Interviewer: Let's start with the two sequences. The target is a DUF4911 domain-containing protein from Bacteria, and the sequence may be one domain of it. The binder is a 90-residue minibinder.
Target sequence: MEKTKRFIMSREGIGFFKAILESYEEVALLTVLDGKRGDIQVIFPVCFEETVDGIIADMARFGIAFQEVADV
Starting binder sequence: MTKEEAIAAIVEQMKKLVEILKSQLPEATIKRAQAIVASITEDPPNAVRLLVVAYAYFKYLMEVNPGVSKEARATYKELEKMVKEFLRQQ

Predicted starting complex, target first:
């Protein structure tokens, strides 16, 4: 079973998030829905949710600005 | 080499890279890099996870700043080698 999270995130944040996910090998797929708005979707197996949440928390800890948004 | 010694060596390489980049990248970027690197030794239970976060940030910085000096690029390449070897052993 898979989950998704959606964010509005800065270009710097998107690049950083991609680099982290690449280092974890197959944890999640990041798709850019609208690059100009910073609108992204992250898809991951539910078993990796804690890891994905930890990555998001780390990014916030180090000052990356983002807002989680509801899927519409 | 012990896990703790390997982490310490990687952190020292990260600090070296930050010092080289100080003259080449914005102050805000350098301060963020420093904070991430410092967290590795300040938060031992999470050291490996934070090491990966720090490495990812340097990887990102190399990708978006193609004009950094040859010294910065070489220092990053050695860091990449050290991190990949460390993670292979985990």
Where on the target does the binder sit?

Designer: On two target helices and the loop that follows the second. The first helix offers E12, G15, F16, A19, I20, E22, S23 and Y24, with E25 just beyond it. The second offers T51, G54, I55, D58, R61 and F62, leading into G63 and I64. So the site mixes greasy surface, above all the rings of F16 and F62, with acidic residues at E12, E22 and D58.

Interviewer: And what does the binder bring to it?

Designer: Its helices 2 and 3. R32, R49 and K59 form salt bridges with the target's E12, D58 and E22 respectively, while D43 pairs with R61. Between them, I36, S39, L50, V53, A56, Y57 and Y60 cover the greasy part. All of this, structures and binding outcomes alike, is computed and not measured in a laboratory, so whether any design really binds is unknown.

Interviewer: Trial 1 is K59Y, on helix 3. Is the edited variant predicted to be preferred over the parent, here the starting design, for engaging the target?

Designer: No, the parent is predicted to bind better, and it stays. K59 forms a salt bridge with the target's E22. Y59 only grazes A19 and E22. Tyrosine has no positive charge to offer an acid, which probably explains the loss. The binder's own E63 no longer crowds E22 with like charge, but that relief doesn't make up for it.

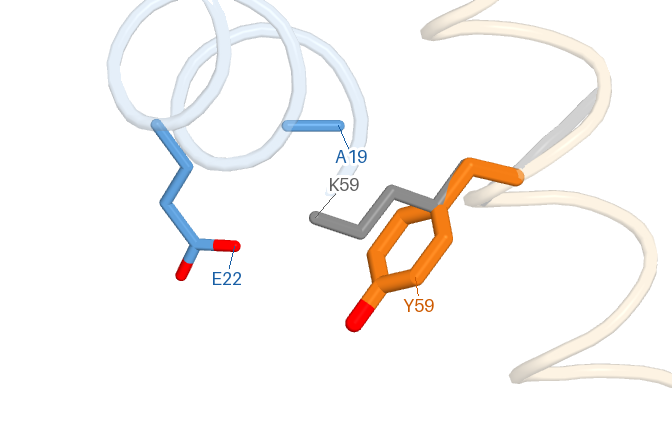
K59Y beside the target's A19 and E22, with the old side chain in gray, the new one in orange and the target's residues in blue. These views use one predicted model apiece and draw its polar contacts as dashes; some don't hold up in repeat predictions, and the text doesn't count them.

Interviewer: Trial 2 is R49Y, also on helix 3. Is it a stronger binder?

Designer: No, it's predicted to be a weaker one, so the parent is unchanged. R49 has a salt bridge with the target's D58. Y49 keeps a hydrogen bond to D58, adds one to the backbone of G54, and rests against Y24 and I55. That is more contact, but without the charge pairing, which likely matters more here. The D43 salt bridge with R61 also disappears, as does L50's contact with F62.

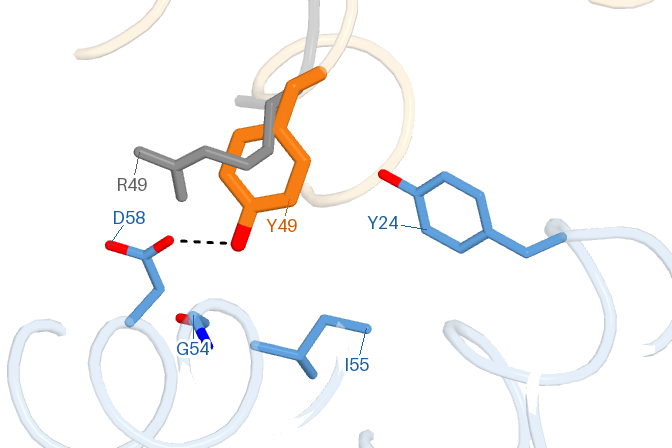
R49Y beside the target's Y24, G54, I55 and D58.

Interviewer: Trial 3 makes two edits on helix 3 together, A56G and Y60R. What happens to binding?

Designer: It likely goes up, and the double variant becomes the new parent. A56 sits against the target's A19 and I20, and G56 makes only light contact there and with F16. Y60 covers E12, G15 and F16, while R60 keeps just the last two. Nearby, R49 now reaches G54 and I55, and A35 meets F62, though D43 loses its salt bridge with R61. The smaller residue at 56 may let the helices settle closer, but the trial can't say which edit helps.

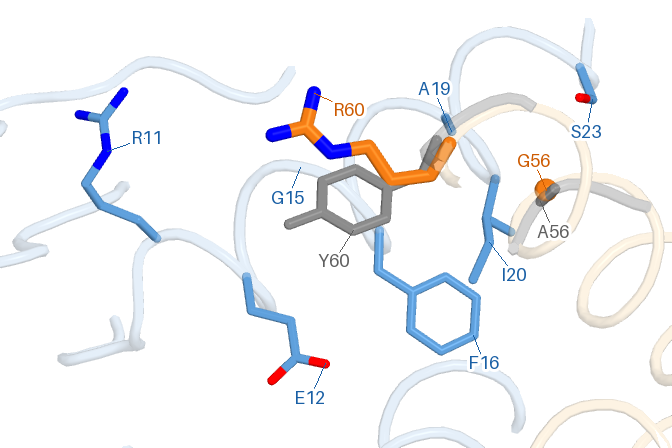
A56G and Y60R beside the target's E12, G15, F16, A19 and I20.

Interviewer: Trial 4 is Q24E, on helix 1. Is binding to the target worse or better with it?

Designer: Neither; it's predicted to be unchanged, and the parent stays. Neither Q24 nor E24 has a steady contact with the target. A new negative charge this far from the interface has little to act on, which fits the result.

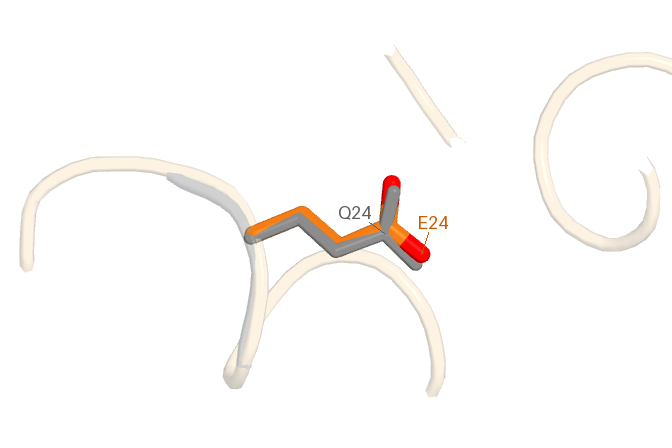
Q24E, with no target residue close enough to be drawn.

Interviewer: Trial 5 pairs A35W on helix 2 with G56L on helix 3. Would that variant be preferred over the parent?

Designer: No, the parent is predicted to bind far better, and it is kept. In the parent, A35 touches the target's F62, and G56 lies lightly against F16, A19 and I20. For the variant, the prediction doesn't settle on a reliable placement, so there are no new contacts to read. Both edits put a large side chain where a small one sits, so crowding is a fair guess, but the two can't be separated.

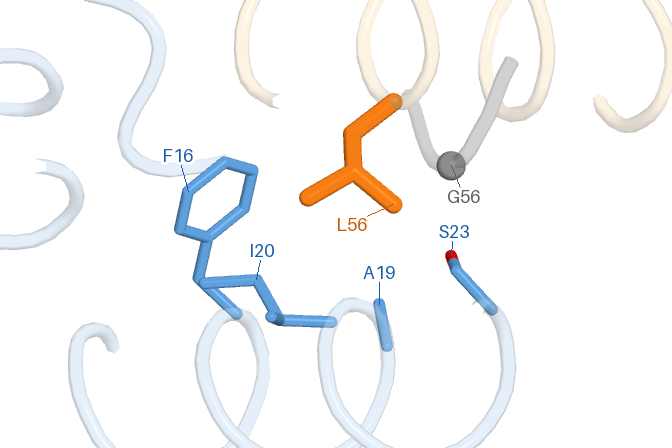
G56L beside the target's F16, A19, I20 and S23.

Interviewer: Trial 6 is S39N, on helix 2. Is it a stronger binder?

Designer: No, a weaker one by prediction, so the parent holds. S39 lightly touches the target's R61 and F62. N39 leans more fully on F62, but A35 loses its own contact with that ring. The larger side chain may be displacing its neighbor, though the contacts explain the drop only in part.

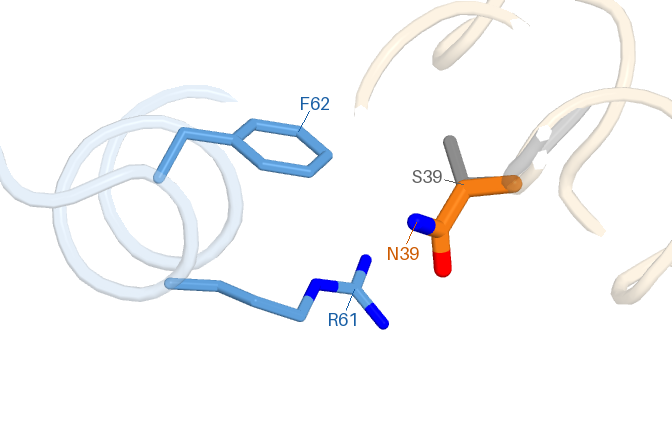
S39N beside the target's R61 and F62.

Interviewer: Trial 7 is I36M, on helix 2. What happens to binding?

Designer: It likely stays put, and the parent is retained. I36 lies against the target's F62, and M36 covers both F62 and F16. One greasy side chain replaces another of similar size, so an even result is unsurprising. The extra contact with F16 brings no predicted gain.

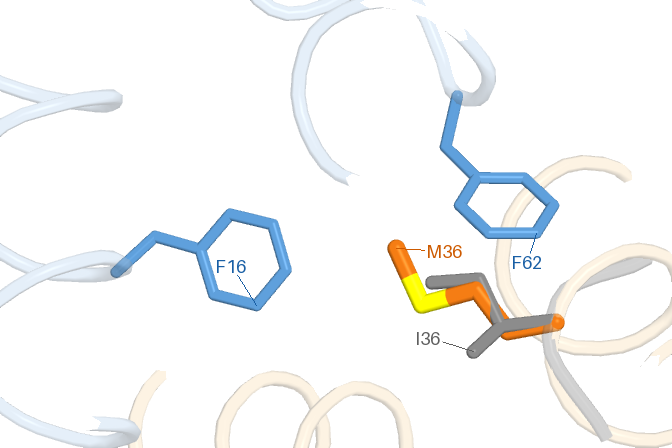
I36M beside the target's F16 and F62.

Interviewer: Trial 8 is V53L, on helix 3. Is binding worse or better with this edit?

Designer: Worse, by prediction, and the parent stays. V53 nestles against the target's F16, I20 and D58. L53 keeps all three and adds F62, while L50 lets go of D58. On contacts alone the edit looks harmless, so they don't account for the result. The extra bulk may fit poorly, but that is only a guess.

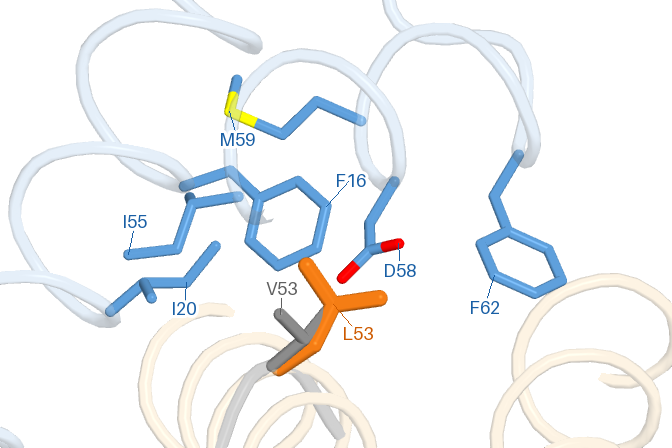
V53L beside the target's F16, I20, D58 and F62.

Interviewer: Trial 9 combines R32Q on helix 2 with L50E on helix 3. Would this variant be preferred over the parent?

Designer: No, the parent is predicted to bind far better, and it remains. R32 has a salt bridge with the target's E12 and a hydrogen bond to the backbone of F62. Q32 keeps only the hydrogen bond. L50 touches D58, whereas E50 brings a negative charge close to that acid, even as it pairs with R61. Repulsion at D58 and the lost salt bridge at E12 may both contribute, and nothing here separates them.

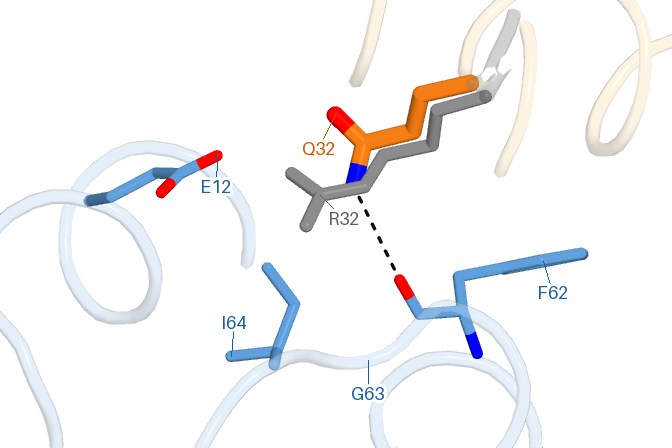
R32Q beside the target's E12, F62, G63 and I64.

Interviewer: Trial 10 is R32Y by itself. Is it a stronger binder?

Designer: No, it's predicted to bind about as well, so the parent doesn't change. Y32 gives up the salt bridge with the target's E12, keeps the hydrogen bond to the F62 backbone, and adds contact with the F62 ring. Around it, D43 regains its salt bridge with R61, and L50 meets F62 while A35 leaves it. Aromatic contact probably compensates for the lost charge pair.

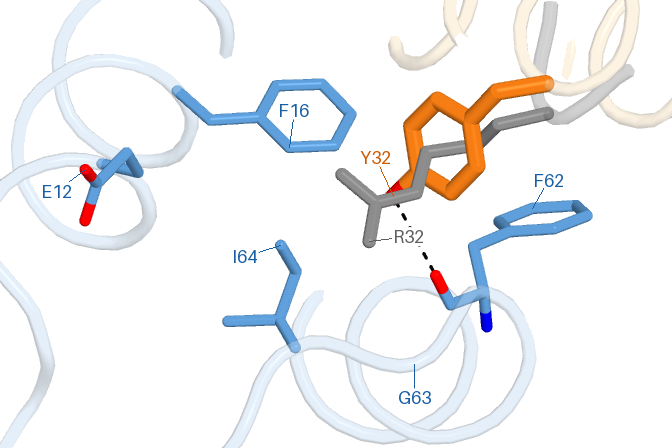
R32Y beside the target's E12, F16, F62, G63 and I64.

Interviewer: Trial 11 is R49F. What happens to binding?

Designer: It likely goes down, and by a lot; the parent is kept. R49 pairs with the target's D58 and lies along G54 and I55. With F49 the predicted placement is unreliable, so its contacts can't be described. Phenylalanine can neither pair with D58's charge nor hydrogen-bond to it through its side chain, which likely hurts.

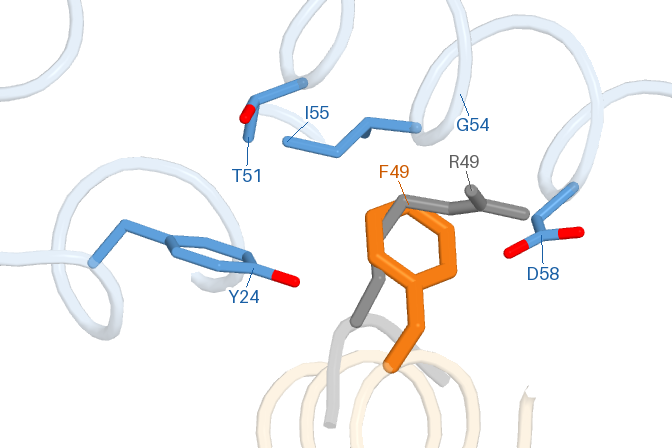
R49F beside the target's Y24, T51, G54, I55 and D58.

Interviewer: Trial 12 is R49Q, at the same position. Is binding worse or better?

Designer: Worse, by prediction, and the parent stays. Q49 hydrogen-bonds to the target's D58 and to the backbone of G54, but it has no charge to complete a salt bridge, and contact with I55 is gone. D43 pairs with R61 again, without rescuing the variant. As with R49Y, a neutral polar group seems a poor stand-in for arginine's charge.

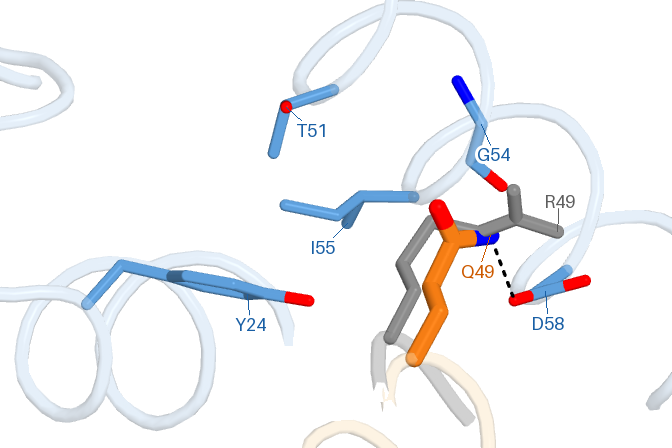
R49Q beside the target's Y24, T51, G54, I55 and D58.

Interviewer: Trial 13 is A72G, on helix 4. Would this variant be preferred over the parent?

Designer: Yes, it's predicted to bind better, and it becomes the new parent. Neither A72 nor G72 has a steady contact with the target, so the contacts don't explain the gain. Glycine usually makes a helix more flexible, but whether that matters here is unknown.

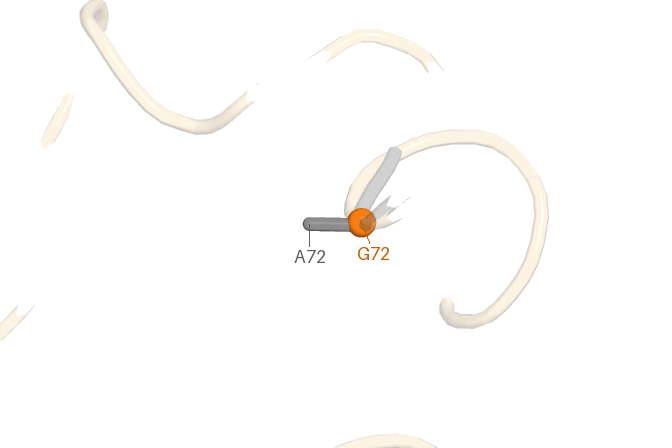
A72G, with no target residue close enough to be drawn.

Interviewer: Trial 14 joins R49L and Y55F, both on helix 3. Is it a stronger binder?

Designer: No, it's predicted to be far weaker, and the parent remains. L49 touches the target's Y24 and G54 but loses the salt bridge with D58 and the contact with I55. F55 stays against S23, just as Y55 does. The missing charge at 49 is the likelier culprit, given the other edits there, though this pair doesn't isolate it.

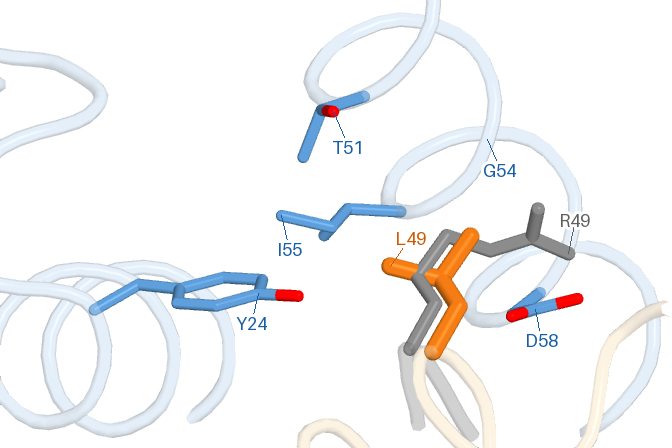
R49L beside the target's Y24, T51, G54, I55 and D58.

Interviewer: Trial 15 makes R60Y on helix 3 and E80K on helix 4. What happens to binding?

Designer: It likely goes up, and this variant becomes the new parent. R60 lies against the target's G15 and F16; Y60 covers those and E12 as well. Tyrosine's ring suits a surface containing F16, which may help. Neither E80 nor K80 has a steady target contact, yet its share in the gain can't be ruled out.

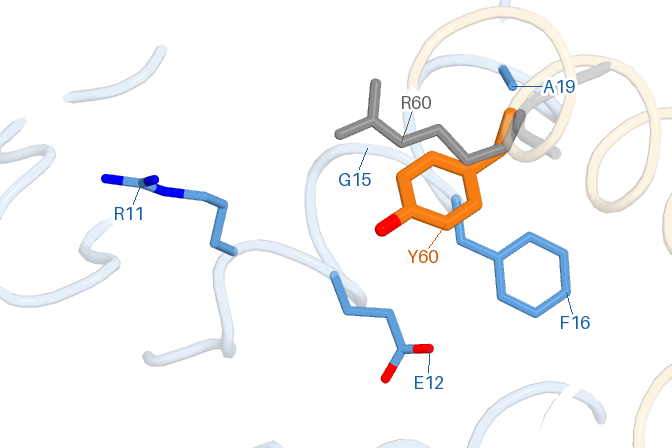
R60Y beside the target's E12, G15, F16 and A19.

Interviewer: Trial 16 is A35H, on helix 2. Is binding worse or better?

Designer: Neither; it's predicted to be unchanged, so the parent stands. Both A35 and H35 rest against the target's F62, and with histidine in place L50 and V53 reach that ring too. The added contact earns nothing in the prediction.

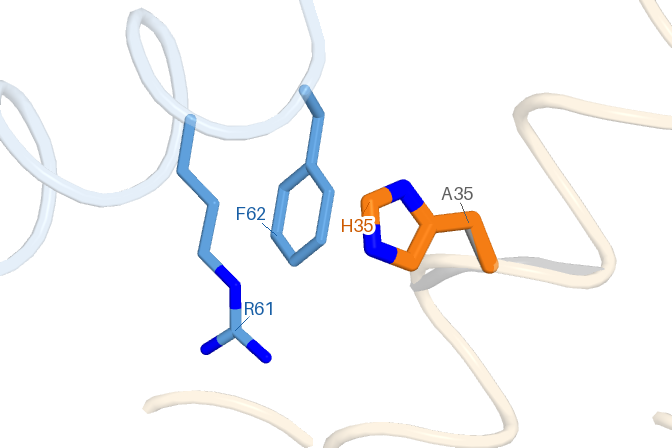
A35H beside the target's R61 and F62.

Interviewer: So which design is the overall best?

Designer: The parent from trial 15, predicted to bind far better than the start. It differs by A56G, A72G and E80K, since position 60 is back to tyrosine.
Final binder sequence: MTKEEAIAAIVEQMKKLVEILKSQLPEATIKRAQAIVASITEDPPNAVRLLVVAYGYFKYLMEVNPGVSKEGRATYKELKKMVKEFLRQQ

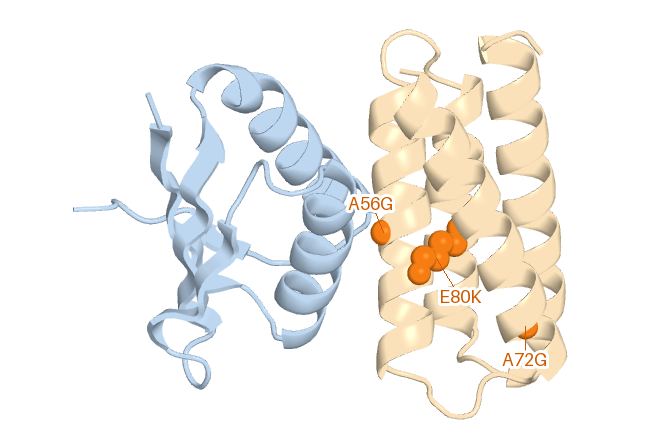
The whole final complex, with the target in pale blue, the binder in pale orange and the side chains that differ from the start as orange spheres.

Interviewer: What does this target want from a binder?

Designer: The predictions favor positive charge facing its acids. Position 49 is the clearest case: arginine pairs with D58, and every replacement tried there scores worse, with the neutral polar ones losing less than the greasy ones, though leucine was tried only alongside Y55F. Lysine at 59, facing E22, is also favored over tyrosine. Position 32 is more forgiving, since arginine and tyrosine come out even.

Interviewer: And the greasy part?

Designer: There the predictions favor modest side chains that fit around F16 and F62. Isoleucine and methionine are interchangeable at 36, as are alanine and histidine at 35, while valine beats leucine at 53 and serine beats asparagine at 39. At 60, tyrosine seems the better choice, and at 56 glycine does, but both rest on paired edits.

Interviewer: What should a designer avoid?

Designer: Giving up the charge at 49 or 59, and counting contacts as if more were always better. Bulk at 35 and 56 together, and an acid at 50 near D58, look risky, though neither is tested alone. Finally, positions away from the interface deserve a look: A72G helps by prediction without touching the target, for reasons the contacts don't show.